# A minibinder for an XRE family transcriptional regulator from Planctomycetota

Target sequence: MQRHKDRRDRQMTPKRKDPDLSTYQGRCGLRLRTLRERKGITVEELADKLGVSYGAVYRWERGDADPPLRFFPQLATLFGLKSPRLILSAD

Starting binder: QSLEEMLRELERVERLLDQLPDKEDPEGQAIRRHVRFEIRRIRRALAGLPPDPEEEAAQAVEPGPVSDALVEVARDLAGWLEERLRRQ

Computed backbone of the complex, before any changes:
Amino acid sequence: MQRHKDRRDRQMTPKRKDPDLSTYQGRCGLRLRTLRERKGITVEELADKLGVSYGAVYRWERGDADPPLRFFPQLATLFGLKSPRLILSAD
Amino acid sequence: QSLEEMLRELERVERLLDQLPDKEDPEGQAIRRHVRFEIRRIRRALAGLPPDPEEEAAQAVEPGPVSDALVEVARDLAGWLEERLRRQ
């Protein structure tokens, strides 16, 4: 049973949260992670504040999904940004 | 703010995006993707339809009530796009 966790050993599935910086969506994910970390907010805390799963936040930060627009004002407030559009200012 | 007002503001953002000279600009494409998603949600709500199952499958929190947040974002995006268009 323990030997069937999956094909991925612990070495093949490291705790990676790095977005793909060759894409704009990935750079936006990195920006989101950076803004969150600057405030000392964990992924779980952000998820709880927004009422979403922490898996959703992980996907946003990896650039695998986009955070919905309805959260941008709250995100800007949490991150100390002057306006909601700055969530998307990756470059 | 009404659903119709929110829709009108988001559609304005789409029109501004159509004026950008580079339709393949990744930031513009990202804004369009976000805006189109919300427009679809609002149009379904105005038609009395339930949320798109794809949105439910993305599961985060139950969709919140329609609120001033979208109007605020739409106006902020439009202002930013207008400034960008002046600088091109």

All structures and effects on binding described here are computed, not measured.

## The binder's two contact helices and the loop between them

The first variant, P26E + V61G, ranks about level with the starting design. In helix 2, the new glutamate keeps the proline's contact with target Y24 and adds a salt bridge to target R27, while the loop glycine gives up the valine's contact with target V52. The effects may cancel, or both may be small. The starting design remains the running best.

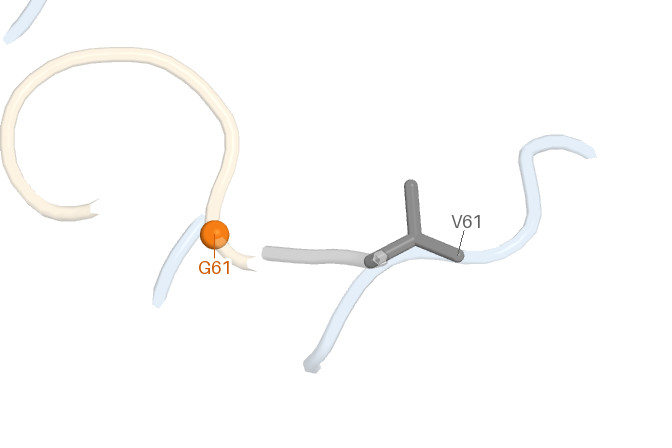
V61G, with the old binder laid onto the new pose and no target residue near enough to draw; in close-ups, old side chains are gray, new ones orange and target residues blue. Throughout, dashed lines are the polar contacts of just the one model drawn; the description keeps to bonds found in a majority of the models.

E38K + A58Y + D76G + W80F comes out far behind in the prediction. The binder cannot be placed reliably, so only the old contacts offer clues. Its E38 lay against target L69, W80 against target R85, and D76 hydrogen-bonded to target S83 and the R85 backbone. A lysine near target R70 could be repelled, and glycine could loosen helix 3, but neither is tested alone.

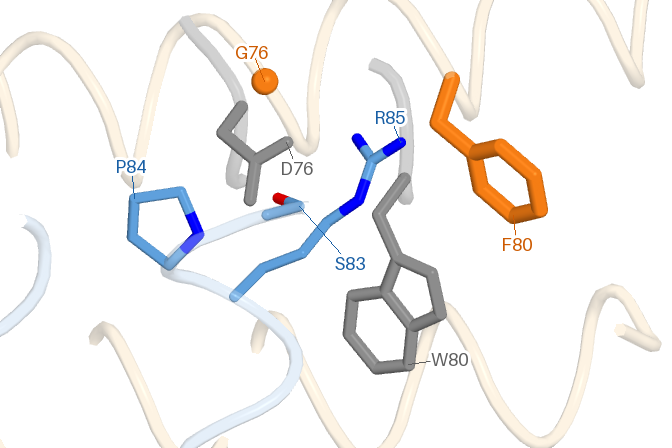
D76G and W80F with target S83, P84 and R85.

With G64A + D76A, the ranking hardly moves. Binder position 64 still only grazes target R70. A76 retains contact with target P84 but loses the aspartate's hydrogen bonds, while binder E27 gains one to target S89. The bonds from D76 thus appear dispensable in this setting.

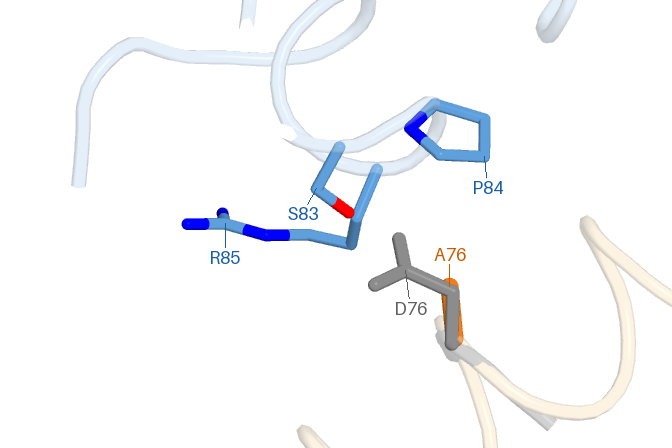
D76A with target S83, P84 and R85.

E38M + R41W + A69G + L70Y underperforms badly in silico. Binder M38 still meets target L69, and W41 removes a positive charge near target R70 without finding a lasting contact. In helix 3, G69 draws away from target P73, and Y70 keeps target R70 but loses the leucine's contact with target L69. Thinner hydrophobic packing is a plausible cause, though the edits cannot be separated.

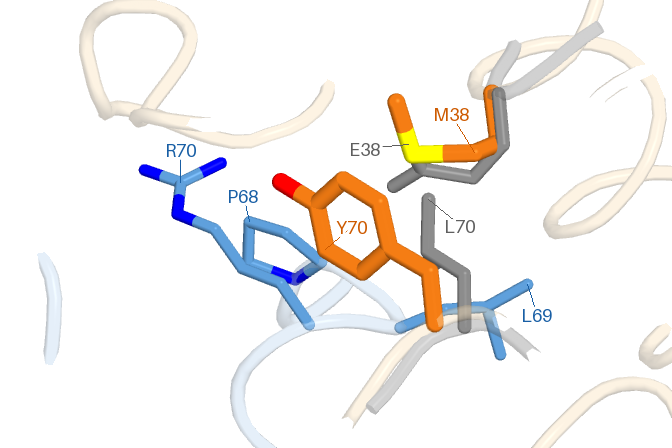
L70Y and E38M with target P68, L69 and R70.

## Around target Y24, L69 and P73

P26I makes no real difference to the prediction. The isoleucine loses the proline's contact with target Y24, but binder R33 now rests against target Y24 and Q25, and binder H34 hydrogen-bonds to that tyrosine. Neighbors seem able to cover for position 26.

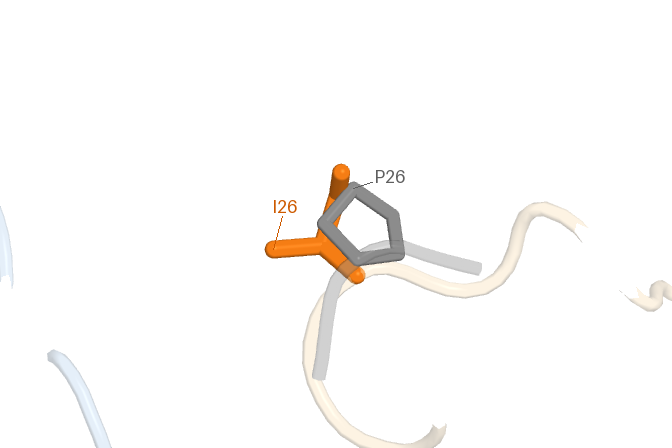
P26I, with the old binder laid onto the new pose and no target residue near enough to draw.

E27D + V35I + V61A + A69I also ranks alongside the running best. The shorter D27 leaves target Y24 and just reaches target S89. Binder I35 remains at the fringe of target L69, and A61 exchanges firm contact with target V52 for glancing ones. I69 extends from target P73 to R70, while binder E72 loses P73. Contacts seem to be redistributed without net benefit.

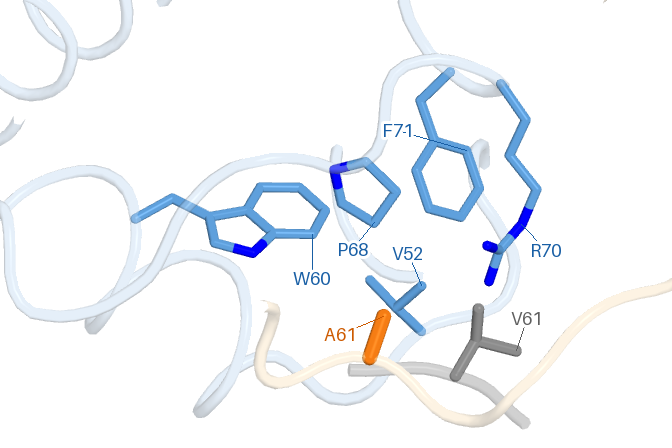
V61A, with the old binder laid onto the new pose, beside target V52, W60, P68, R70 and F71.

The variant V35W + A69I ranks worse. Binder W35 presses against target L69, which the valine only brushed, and I69 makes the same contacts as in the previous variant. Since I69 was tolerated there, suspicion falls on the tryptophan, whose bulk may strain the binder's own packing. The added contacts do not themselves explain the loss.

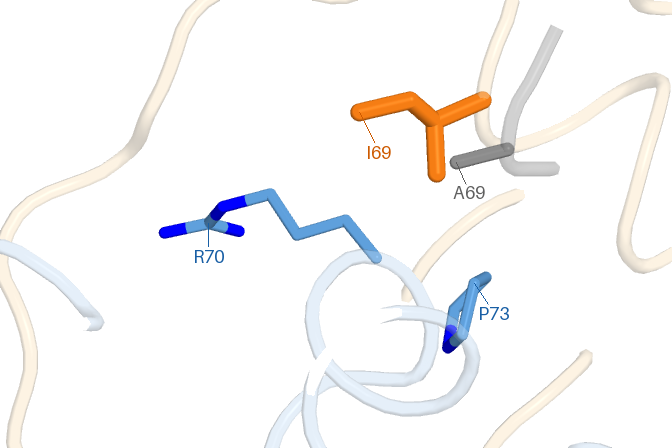
A69I with target R70 and P73.

## The loop and the patch at target R85

A58Y alone is computed to be neutral. This loop position, previously without a lasting target contact, now forms a backbone-to-backbone hydrogen bond with target D66, which does not use the ring. Elsewhere, binder H34 gains target L88 and binder P26 loses target Y24.

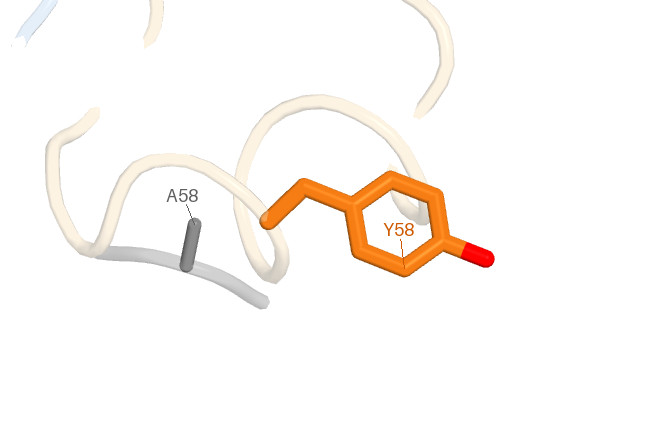
A58Y, with the old binder laid onto the new pose and no target residue near enough to draw.

W80F comes out ahead in the prediction and becomes the running best. Both side chains lie against target R85, and aromatic rings generally suit arginine's flat, charged end. The smaller ring may fit more comfortably, but the contacts do not show why. Taken with the A58Y result, this points to E38K or D76G as the likelier trouble in the second variant.

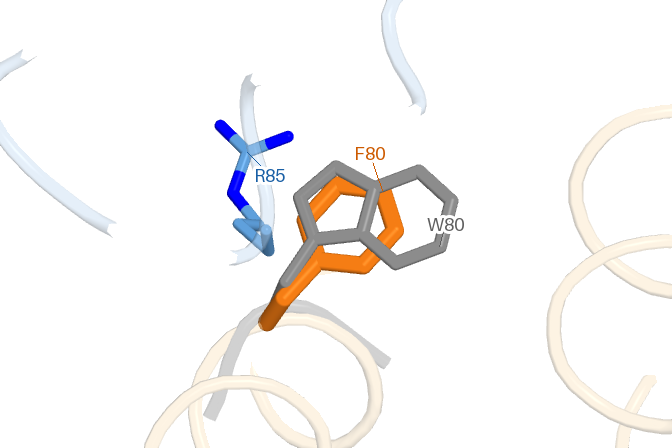
W80F with target R85.

On this new background, Q59L leaves the ranking essentially unchanged. The glutamine rested on target P68, whereas the leucine only skims that residue and target A56, R59 and D66. Extra hydrophobicity probably offers little without a snug place to bury it.

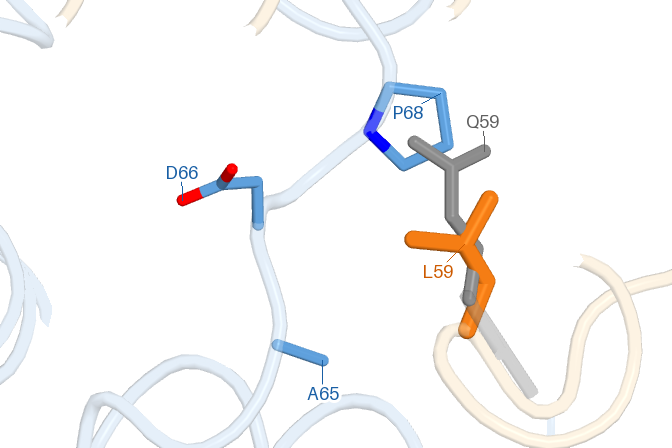
Q59L with target A65, D66 and P68.

## The rim near target Y24 and R70

P26H is expected neither to help nor to hurt. The proline's contact with target Y24 is already faint in the running best, and histidine makes no lasting one. Binder position 26 again looks permissive.

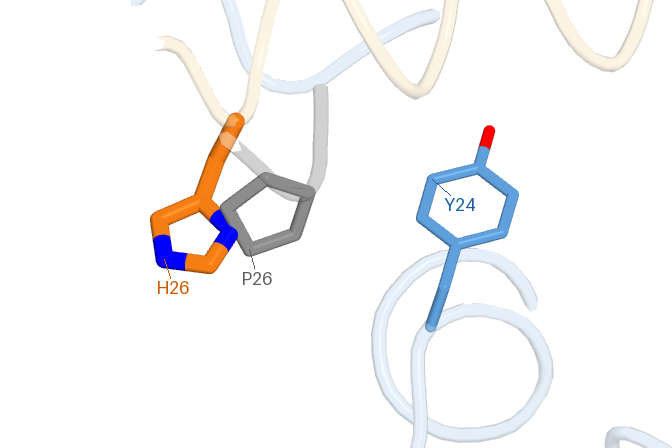
P26H with target Y24.

P63K, too, ranks about the same. At the start of helix 3, lysine is as peripheral to target R70 as proline was, probably leaving the like charges room to avoid each other. Binder H34 regains a hydrogen bond to the backbone of target P67, without evident benefit.

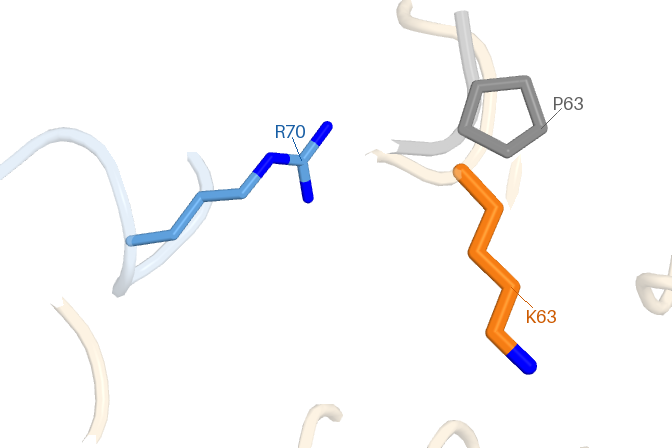
P63K with target R70.

## The center around target L69

E38I + A58M is computed to be strongly unfavorable. Binder I38 loses the glutamate's contact with target L69, and M58 loses the alanine's light touch on target A65. Position 58 tolerated tyrosine earlier, so E38I is the stronger suspect. A long, acidic side chain may suit the surroundings of target R70 better than a short, branched one.

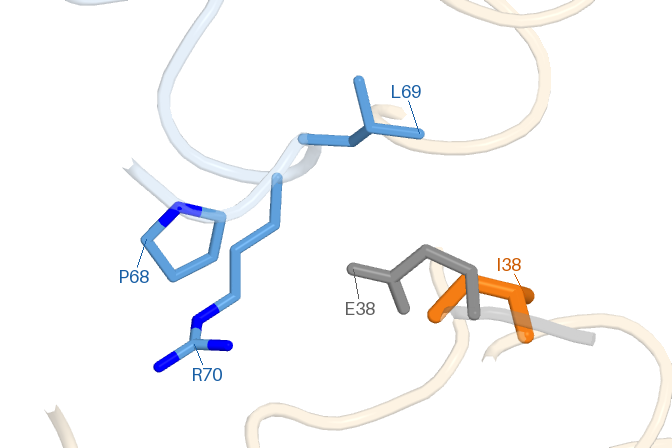
E38I with target P68, L69 and R70.

H34M + E72Q outperforms the running best in silico and replaces it, with F80 retained. Binder M34 keeps the histidine's contacts with target D66 and L69 and also reaches target F72 and L88, a nonpolar patch well suited to flexible methionine. Binder Q72 adds target P84 to its contact with P73.

Nearby, binder F37 settles against target P68, and binder E38 forms a salt bridge and a backbone hydrogen bond with target R70, although the loop sheds some contacts. Better filling of the patch is an attractive explanation, but the two edits share the credit.

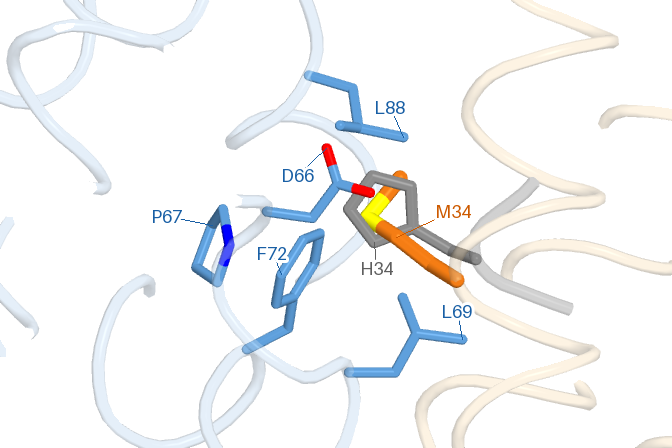
H34M with target D66, P67, L69, F72 and L88.

M34E + D76W ranks far worse. No trustworthy complex emerges. The glutamate would bring a charge into the patch that methionine occupied, close to the acidic target D66. The tryptophan would need room beside target P84 and could not reproduce the aspartate's bond to the target R85 backbone. Either could be responsible.

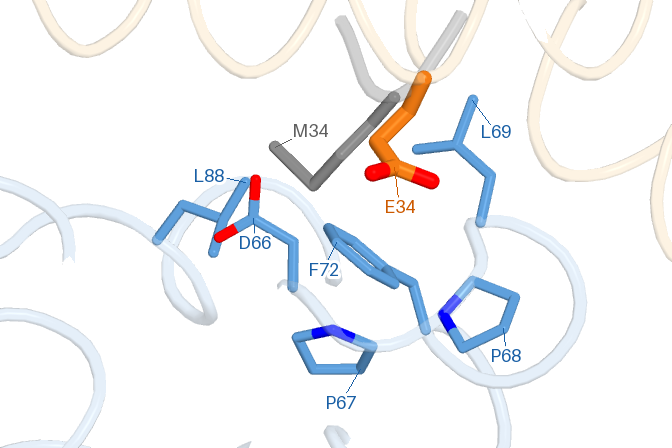
M34E with target D66, P67, P68, L69, F72 and L88.

## The loop over target P68 and the flanks of the interface

R41H + A58V + A60G + E62D ranks better and is carried forward as the running best. Binder H41 removes a positive charge that sat close to target R70. V58 trades a backbone hydrogen bond with target R59 for packing against target P68 and R70, while G60 and D62 give up only marginal contacts.

In the rearranged loop, binder A57 meets target P68 and binder E56 hydrogen-bonds to target S53. Reduced repulsion and a better-seated loop could both contribute, but no edit is isolated.

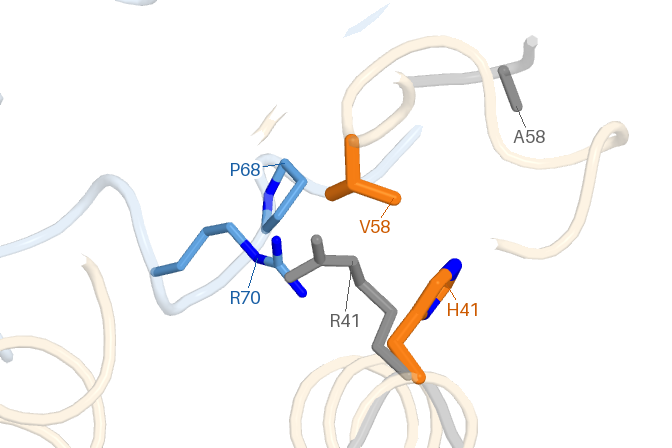
A58V and R41H, with the old binder laid onto the new pose, beside target P68 and R70.

V61K + D76Y is expected to hurt. Binder K61 loses the valine's slight contacts with target G51, R70 and F71. Y76 hydrogen-bonds to target S83 and touches R85, but gives up target P84 and the bond to the R85 backbone. The binder shifts, and its E56, A57 and V58 lose recently gained contacts. A large ring at 76 may displace it, though the lysine could also matter.

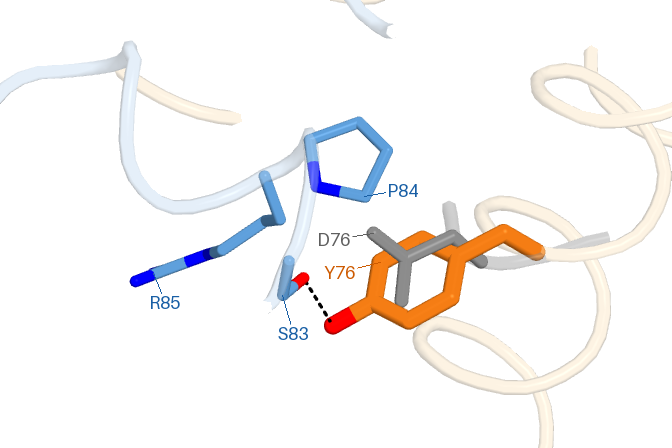
D76Y with target S83, P84 and R85.

P26L + L77E comes out behind in the prediction. Binder L26 meets target Y24 as proline did, but E77 swaps the leucine's contact with target L69 for a salt bridge to target R85. The binder shifts here too, losing loop contacts with target S53 and the contact between its E27 and target Y24. Given the tolerance of position 26, L77E is the likelier cause: the salt bridge apparently cannot replace hydrophobic packing.

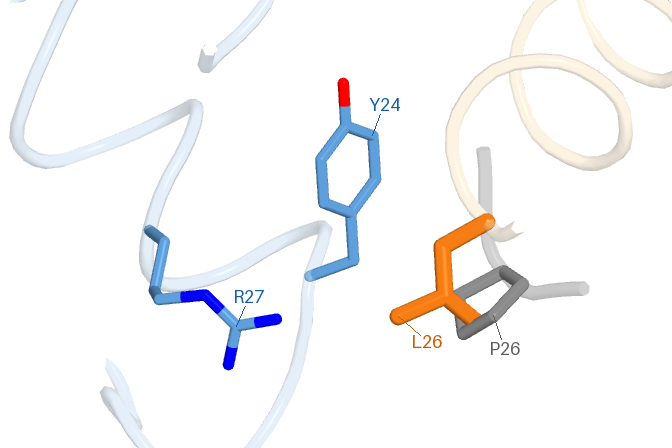
P26L with target Y24 and R27.

## The whole interface

The overall best carries H34M + R41H + A58V + A60G + E62D + E72Q + W80F. It ranks far better than the starting design, and its interface is predicted with confidence.

Final binder: QSLEEMLRELERVERLLDQLPDKEDPEGQAIRRMVRFEIRHIRRALAGLPPDPEEEAVQGVDPGPVSDALVQVARDLAGFLEERLRRQ

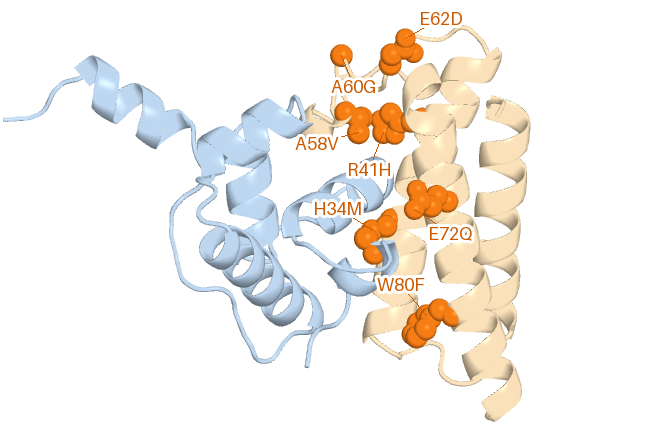
The final complex, with the target pale blue, the binder pale orange and side chains that differ from the start as orange spheres.

The predictions favor nonpolar coverage of target L69, F72, P84 and L88, supplied by binder M34, L70, V73 and L77. Binder A69 and Q72 cover target P73, while F37 and a compact hydrophobic residue such as V58 meet target P68. Beside target R70, they favor glutamate at binder position 38 and possibly removing the positive charge at 41. Every variant replacing E38 falls far behind, though always with other edits present.

At target R85, the clearest single-edit evidence prefers phenylalanine over tryptophan at binder position 80. Position 76 appears to suit a modest side chain, such as aspartate or alanine, while edits at 26, 59 and 63 offer little. The predictions argue against acidic residues at 34 or 77, large rings at 35, 70 or 76, and glycine at 69 or 76, although these cautions all rest on combined edits.